A phenylalanine flanked by two alanines on each side stands out on the helical face that this antibody Fv is modelled against. The target is a CtsR family transcriptional regulator from an Oscillospiraceae bacterium, possibly a single domain of the protein.

Target sequence: MLNDCGGTLEIKRNDLAKKLGCVPSQINYVVASRFTPERGYLIESRRGGGGYIRIVRREIDADGIVEAAFAAVGDSLTETAMRSTLDTLYAADLITSREKKYIRSCLSASALSALPREMQDAARAAAFRGFLLALMK

Starting design: VH: EVQLQQSGAELVRAGSSVKMSCKASGYTFTDSMMNWVKQRPGQGLEWIGYIIPGDGIIKYNEKFKGKTTLTVDKSSSTAYMQLRSLTSEDSAVYFCARGNLEDFQLLLDYWGQGTTLTVSS VL: DIQMTQTTSSLSASLGDRVTISCRASQDIRGFLNWYQQKPDGTVSLLIYYASKLHSGVPSRFSGSGSGTDYSLTISNLEQEDIATYFCQQYRRVPYTFGGGTKLEIK

Predicted complex (target, then binder):
């Protein structure tokens, strides 16, 4: 479905409800439970009375994207930026849910709490670049 | 503002080597990739490869393996491309281009002005 | 390797026109396609990334579309500054490859 649309689907809420076998009032719940950010989806509602829902799947099955992400980490990486990158890698099947959880936990602010904040972000960047390097073959 | 300043035009003999430079400013040099692209007159663009300045990770187009060497100097924020065993086929304009991510998509968002290489017999 | 073909090498149009430049890939590139503009002085700029997303600072009269193997760049309300050669580029697979370019002239 989304592969045929270049990773983006716009559909009227009534048409999507029909396809999903639910009433239109349930569609926000059904869409949110099936097309989660953890599964690599973004849900956008169209403004106005048209009743469109836009479902977008991130596509990163292209050469060089992980390498560019490795470079983009730089000298300093916040926990928020790390979590966002891990979510994207997981959604693309480049890492497992266990790998995501382990890295997120090991490099969290609480895990690094013995360091000053500036040193936390620097340590997180260095360790995360090591993780990304291990992903590149 | 991001700028990529390339070294000046080169006139060299066939069989020799040349090393051209691309100096980056306006961004953190180690946070992006540096790509190189060849353009011959009347022909399209050919991707040569990229280098990641921080770790020196390199990917070459197989067509240019053995012909080219990509290096960087982090202290001067400068990328280099060396071409060896020059022939008339190497006469071209060579661009450096910053490889960057936007929405997790790879793009060449800033390009140098190009270095013209002319190889004489 | 993935070959990128721009069958129209040269195109003439009038100021204010709507112009469409085509790009075809030899295999499915799943939208992993960028568009670049090369001005007559040789300056290269990114216009569109990921088939349809407008790069920051690019005028909204530029748009991209397509999927699979067929892509296009559209310039609406053509302006004098749009005189340039336009290249598509795929990045799905190394080596990254470019179309042969479409030179746009105003008259």
């Amino acid at each position: 479905m989304l592969n045929d649309c270049g990773g983006t689907l716009e559909i009227k809420r009534n048409d999507l409800a029909k396809k999903l076998g639910c009433v239109p009032s349930q569609i926000n719940y059904v869409v949110a439970s099936r097309f989660t950010p953890e599964r690599g989806y973004l849900i956008e509602s169209r403004r106005g009375g048209g009743g469109y829902i836009r479902i977008v799947r991130r596509e990163i099955d292209a050469d060089g994207i992980v390498e560019a992400a490795f470079a983009a980490v730089g000298d300093s990486l916040t926990e928020t930026a790390m979590r966002s990158t891990l979510d994207t890698l997981y959604a693309a099947d480049l890492i497992t849910s266990r790998e995501k959880k382990y890295i997120r936990s090991c490099l969290s602010a609480s895990a690094l709490s013995a360091l000053p904040r500036e040193m936390q972000d620097a340590a997180r960047a260095a360790a995360f670049r090591g993780f990304l390097l291990a992903l590149m073959k | 503002e991001v700028q990529l300043q390339q070294s000046g035009a080169e006139l060299v003999r066939a069989g020799s080597s040349v090393k051209m430079s691309c100096k980056a400013s306006g961004y953190t040099f180690t946070d992006s990739m540096m790509n190189w692209v060849k353009q011959r007159p009347g022909q399209g663009l050919e991707w040569i490869g990229y280098i990641i300045p921080g770790d020196g990770i390199i990917k070459y187009n197989e067509k240019f393996k053995g012909k080219t060497t990509l290096t960087v100097d982090k202290s001067s924020s400068t990328a280099y491309m060396q071409l060896r065993s020059l022939t008339s086929e190497d006469s071209a304009v060579y661009f450096c281009a910053r490889g960057n991510l936007e929405d997790f998509q790879l793009l060449l968002d800033y390009w140098g002005q190009g270095t013209t290489l002319t190889v004489s017999s | 390797d993935i070959q990128m073909t721009q069958t129209t090498s040269s195109l003439s149009a009038s100021l204010g026109d709507r112009v469409t430049i085509s790009c075809r890939a030899s295999q499915d590139i799943r939208g992993f396609l960028n568009w670049y503009q090369q001005k007559p002085d040789g300056t290269v700029s990114l216009l569109i990334y990921y088939a349809s997303k407008l790069h920051s600072g690019v005028p909204s009269r530029f748009s991209g579309s397509g999927s699979g193997t067929d892509y296009s760049l559209t310039i609406s309300n053509l302006e004098q500054e749009d005189i340039a050669t336009y290249f598509c580029q795929q990045y799905r697979r190394v080596p990254y490859t470019f179309g042969g370019g479409t030179k746009l002239e105003i008259k």

Every structure here is generated by a model, and every effect on binding is a prediction from those structures, with nothing measured. Residues are numbered sequentially along each chain, without an antibody numbering scheme.

At the start, heavy-chain Asp55 lies against that phenylalanine, target Phe70, while heavy-chain Met33, Ile52 and Leu101 cover the neighbouring target residues Glu67, Ala68 and Ala69. Light-chain Arg30, Arg92 and Arg93 form salt bridges with an acidic target loop containing Glu59, Asp61 and Asp63. Each step makes one or two replacements in the incumbent, the best design so far, and is compared with it.

Heavy-chain Asp31Asn + Leu101Phe comes out ahead of the starting design in the prediction and becomes the incumbent. In CDR-H3, Leu101 packs against target Ala68 and Ala69, and Phe101 extends this to Ala72 and Thr85. Such small side chains leave a shallow surface that a flat ring can plausibly cover well. Position 31, in CDR-H1, only grazes the target before and after.

The pose also shifts. Heavy-chain Tyr50 gains a hydrogen bond to target Glu67, and heavy-chain Lys59 gains a salt bridge to it and a hydrogen bond to the backbone of target Ala62. Light-chain Arg30 and Phe32 lose contacts with the acidic loop, and Phe32 now rests on target Thr88, Ala91 and Ala92. The ring at 101 is the more obvious contributor, but the two replacements are not tested apart.

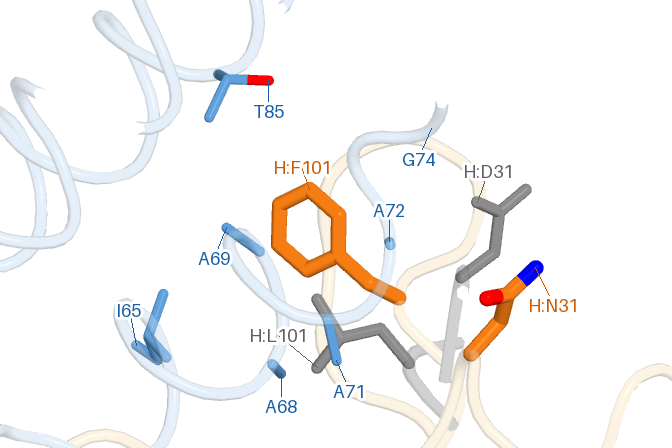
Heavy-chain Leu101Phe and Asp31Asn, with old side chains in gray, new ones in orange and target residues, including Ala68, Ala69, Ala72 and Thr85, in blue. In every panel, a dashed line is a polar contact in that particular model; some don't hold up in repeat predictions, and the text doesn't count them.

With heavy-chain Met33Tyr + light-chain Phe32Leu, the modelled interface deteriorates sharply, and the incumbent stays. Met33, in CDR-H1, lies against target Gly64, Glu67 and Ala68, and Phe32, in CDR-L1, covers the patch around target Ala91. The variant has no reliable pose from which to read new contacts. A rigid tyrosine may fit poorly where flexible methionine sits close to the helix, and leucine may cover too little of the light chain's patch; either could be responsible.

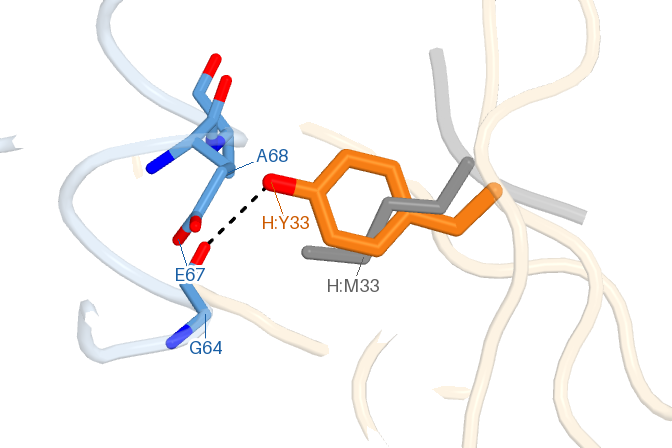
Heavy-chain Met33Tyr beside target Gly64, Glu67 and Ala68.

Heavy-chain Met33His + light-chain Arg93Ser is predicted to weaken binding greatly and is discarded. His33 packs on target Ala68 and hydrogen-bonds to its backbone, but gives up methionine's packing on Gly64 and Glu67. Arg93, in CDR-L3, brushes target Asp63, Ala92 and Asp93, whereas serine makes no lasting contact. A few gains elsewhere, including heavy-chain Ile57 on target Met136, do not compensate. A ring at 33 may again be a poor fit, although removing a positive charge near two aspartates could matter as much.

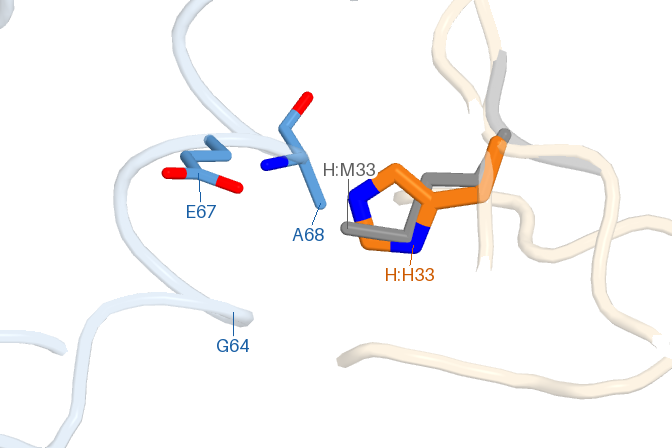
Heavy-chain Met33His near target Gly64, Glu67 and Ala68, with the old binder laid onto the new pose.

Light-chain Arg92Ser, made alone, falls far behind in the prediction and is not kept. The incumbent's arginine, in CDR-L3, forms a salt bridge with target Asp93; with serine, the model cannot place the antibody with confidence. The position evidently matters, but serine removes both a charge and a long side chain, and this step cannot tell which is missed.

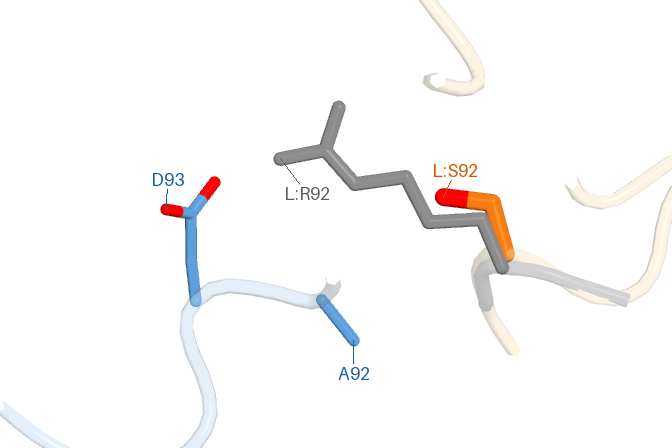
Light-chain Arg92Ser by target Ala92 and Asp93, with the variant laid onto the earlier pose.

Heavy-chain Asp55Trp + Gln105Ser comes out behind in the prediction, leaving the incumbent in place. Tryptophan, in CDR-H2, keeps the aspartate's contact with target Phe70 and adds Arg129, while Ser105 loses the glutamine's faint touch on target Thr88. Heavy-chain Ile52, Ile57 and Phe101 gain packing, but heavy-chain Phe104 lifts off target Ala81 and Ser84, and light-chain Phe32 off Thr88. The pair may be tightening one side of the site at the expense of the other.

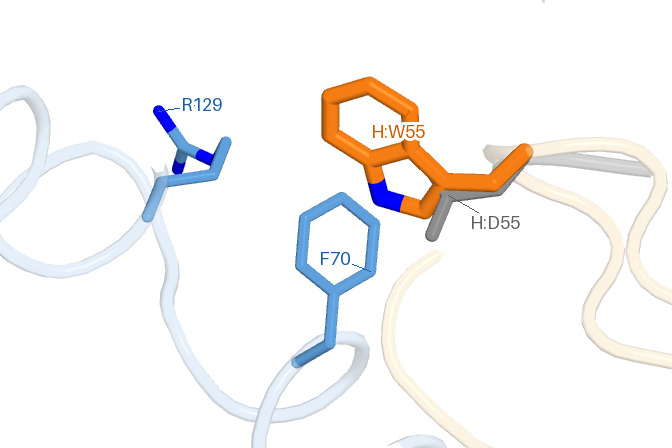
Heavy-chain Asp55Trp with target Phe70 and Arg129, the old binder laid onto the new pose.

The modelled interface improves with heavy-chain Phe104Tyr, which is carried forward. Both rings pack on target Ala81 and Ser84, and both residues hydrogen-bond through their backbone to target Thr88. The only new contact is elsewhere, between heavy-chain Ile57 and target Met136. A hydroxyl may suit this partly polar surface, but it makes no identified bond, so the contacts do little to explain the gain.

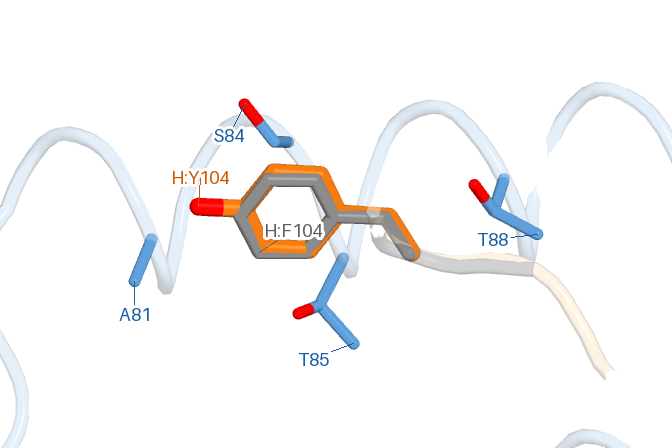
Heavy-chain Phe104Tyr against target Ala81, Ser84, Thr85 and Thr88, the old binder laid onto the new pose.

Heavy-chain Leu106Val + light-chain Arg92Leu is predicted to strengthen binding, and both replacements enter the incumbent. Leu106, in CDR-H3, only skims target Gly64, Ile65 and Ala68, but the shorter valine packs on Ile65. Light-chain Leu92 trades the salt bridge to target Asp93 for packing on Ala92. Heavy-chain Ile52 and Ile57 also settle onto target Ala71 and Phe70 respectively, and heavy-chain Lys59 adds a hydrogen bond to the backbone of target Ile60. The credit cannot be divided, but the salt bridge from position 92 is dispensable here, which suggests that what serine lacked was bulk.

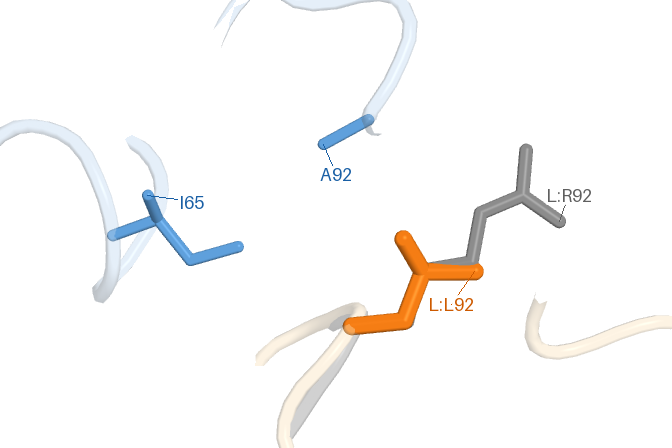
Light-chain Arg92Leu near target Ile65 and Ala92, the old binder laid onto the new pose.

Light-chain Phe32Ile makes the modelled interface deteriorate markedly and is dropped. Phenylalanine spans target Ile65, Thr88, Ala91 and Ala92, bridging two helices, while isoleucine reaches only Ala92. The heavy chain loosens too: Ile57 leaves target Phe70, and Lys59 loses both hydrogen bonds to the target backbone. Hydrophobicity alone seems insufficient at 32, where the breadth of the ring probably steadies the whole pose.

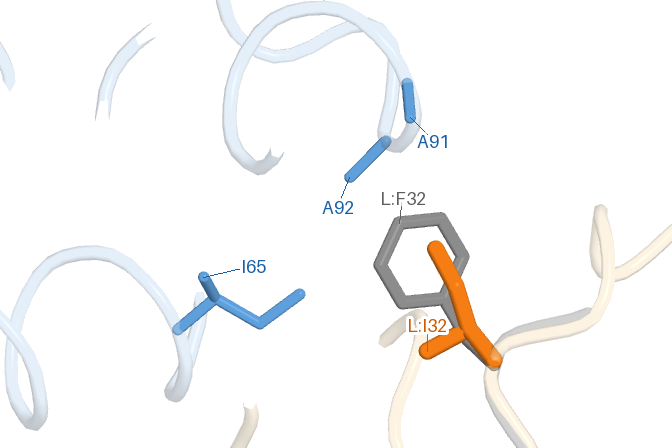
Light-chain Phe32Ile with target Ile65, Ala91 and Ala92, the old binder laid onto the new pose.

Heavy-chain Ile58Val + Phe101Gln lands far behind the incumbent in the prediction and goes no further. No dependable pose emerges. Ile58, in CDR-H2, has only a glancing contact with target Glu59, whereas Phe101 covers the alanine-rich middle of the site. Putting a polar amide over those methyl groups is the likelier cause, though it is not isolated.

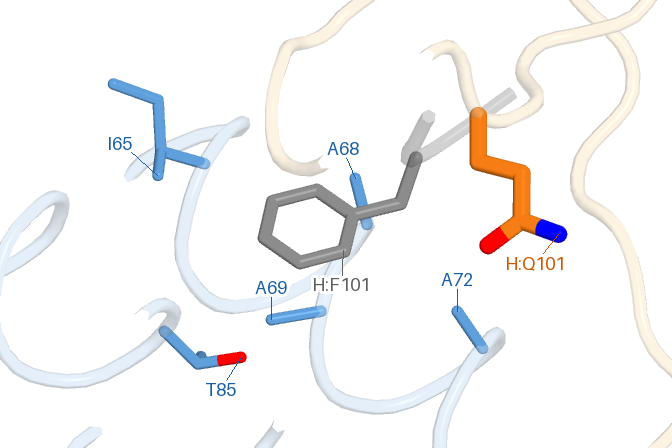
Heavy-chain Phe101Gln over target Ala68, Ala69, Ala72 and Thr85, the variant laid onto the earlier pose.

Heavy-chain Gly56Glu + Ile58Met leaves predicted binding about level, so the incumbent is retained. Gly56 is at the fringe of target Asn3 and Arg57, as Ile58 is of Glu59, and neither new residue holds a contact. The glutamate forms no salt bridge with that arginine. Both CDR-H2 positions appear peripheral, which strengthens the suspicion that position 101 caused the previous loss.

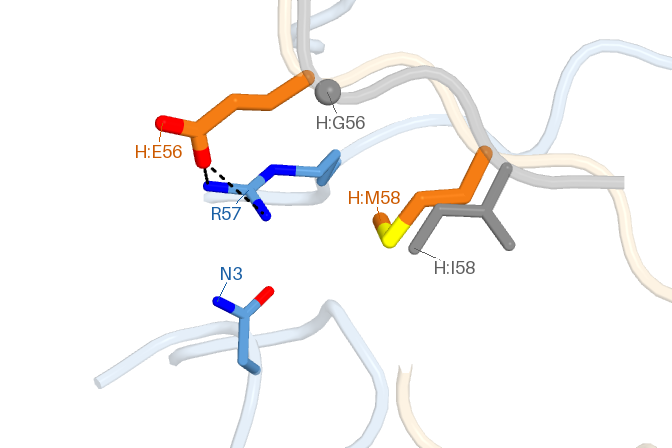
Heavy-chain Gly56Glu and Ile58Met, with target Asn3 and Arg57.

A large weakening of binding is predicted for light-chain Arg30Gly + Phe32Val, and the pair is set aside. In the incumbent, Arg30 hydrogen-bonds to the backbone of target Ala91 and forms a salt bridge with Asp93, next to the patch that Phe32 covers. The variant has neither side chain and yields no trustworthy pose. Since isoleucine at 32 is already very costly, the smaller valine could account for this alone, leaving the worth of Arg30 uncertain.

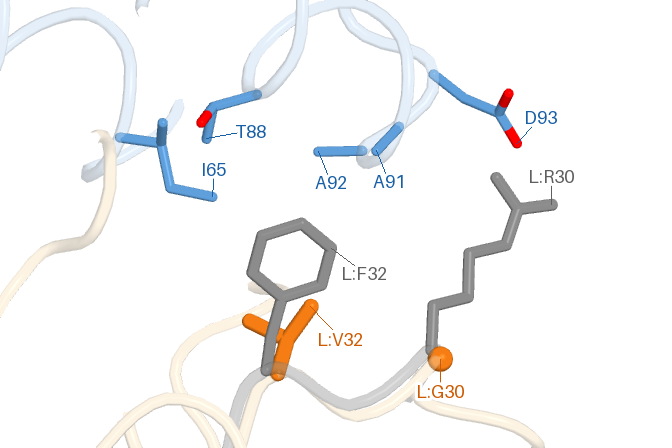
Light-chain Arg30Gly and Phe32Val near target Ile65, Thr88, Ala91, Ala92 and Asp93, the variant laid onto the earlier pose.

Under heavy-chain Tyr104Thr + light-chain Leu92Gly, the modelled interface deteriorates severely, and neither replacement is kept. Thr104 packs on target Ser84 and Thr85 and hydrogen-bonds to Thr88, but lacks tyrosine's reach to Ala81. Gly92 loses the packing on target Ala92 and merely grazes Ile65. Heavy-chain Lys59 loses its bonds to the target backbone, and heavy-chain Lys65, in the framework, its salt bridge to target Glu59. Shrinking two supports at once probably lets the antibody slip, with the share of each unknown.

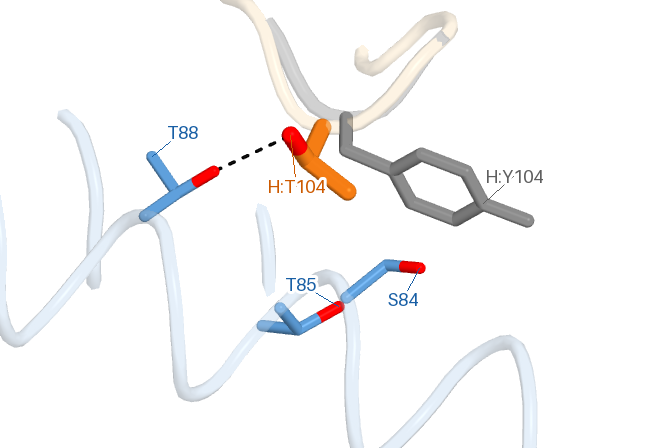
Heavy-chain Tyr104Thr by target Ser84, Thr85 and Thr88, the old binder laid onto the new pose.

Heavy-chain Ile52Lys is predicted to weaken binding and does not displace the incumbent. Isoleucine, in CDR-H2, packs on target Glu67 and Ala71; lysine keeps Glu67 and forms a salt bridge with it, but lets go of Ala71. Heavy-chain Met33 and Tyr60 gain contacts, yet heavy-chain Tyr50 loses its hydrogen bond to Glu67, and heavy-chain Asp55 and Ile57 both leave target Phe70. The glutamate already has partners in the incumbent, so another charge seems to disrupt more than it adds.

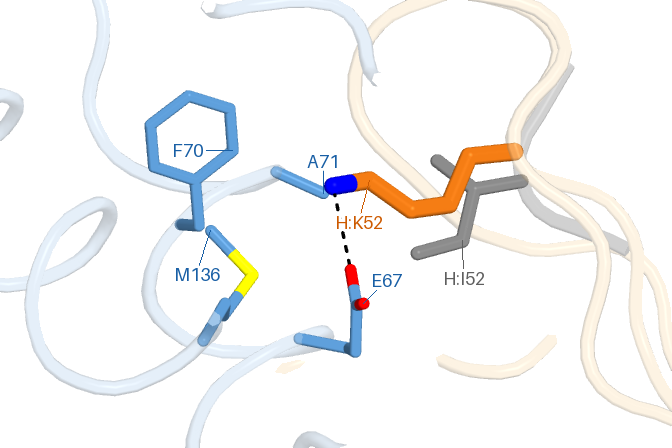
Heavy-chain Ile52Lys among target Glu67, Phe70, Ala71 and Met136.

Light-chain Leu92Phe comes out roughly even in the prediction, and leucine stays. Either side chain packs on target Ala92. Light-chain Val94 gains a backbone hydrogen bond to target Asp63 as light-chain Arg93 loses its salt bridge to the same residue. The position appears to need a substantial side chain while being tolerant of its shape.

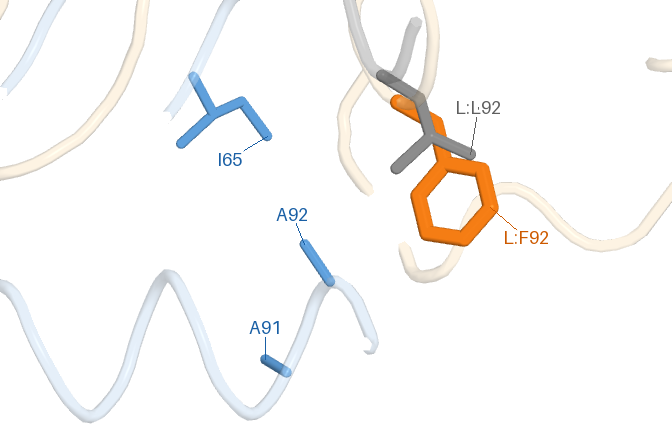
Light-chain Leu92Phe beside target Ile65, Ala91 and Ala92.

The best design overall carries heavy-chain Asp31Asn + Leu101Phe + Phe104Tyr + Leu106Val with light-chain Arg92Leu. It comes out far ahead of the start in the prediction, and its interface is modelled with confidence.

Final design: VH: EVQLQQSGAELVRAGSSVKMSCKASGYTFTNSMMNWVKQRPGQGLEWIGYIIPGDGIIKYNEKFKGKTTLTVDKSSSTAYMQLRSLTSEDSAVYFCARGNFEDYQVLLDYWGQGTTLTVSS VL: DIQMTQTTSSLSASLGDRVTISCRASQDIRGFLNWYQQKPDGTVSLLIYYASKLHSGVPSRFSGSGSGTDYSLTISNLEQEDIATYFCQQYLRVPYTFGGGTKLEIK

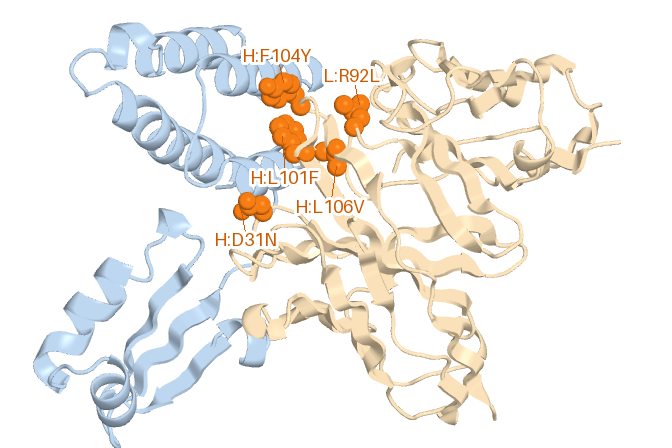
The whole final complex, with the target in pale blue, the binder in pale orange and side chains that differ from the start as orange spheres.

For this target, the predictions favor broad rings over the small side chains of its helices: phenylalanine at heavy-chain 101 on Ala68, Ala69, Ala72 and Thr85, tyrosine at heavy-chain 104 on Ala81 and Ser84, and phenylalanine at light-chain 32 between Ile65 and Ala92. The evidence is most direct for light-chain 32. Around these, they favor nonpolar packing, with leucine or phenylalanine at light-chain 92, isoleucine at heavy-chain 52 and, on evidence from paired replacements only, valine at heavy-chain 106 and methionine at heavy-chain 33. Polar contacts complete the modelled interface, with heavy-chain Tyr50 and Lys59 on target Glu67, and light-chain Arg30 and Arg93 on target Asp93 and Asp63 respectively. Heavy-chain 56 and 58 look free to vary. The predictions argue against replacing the three rings with smaller side chains, putting serine or glycine at light-chain 92, putting a ring at heavy-chain 33, or adding a salt bridge to target Glu67 at the cost of the packing around it.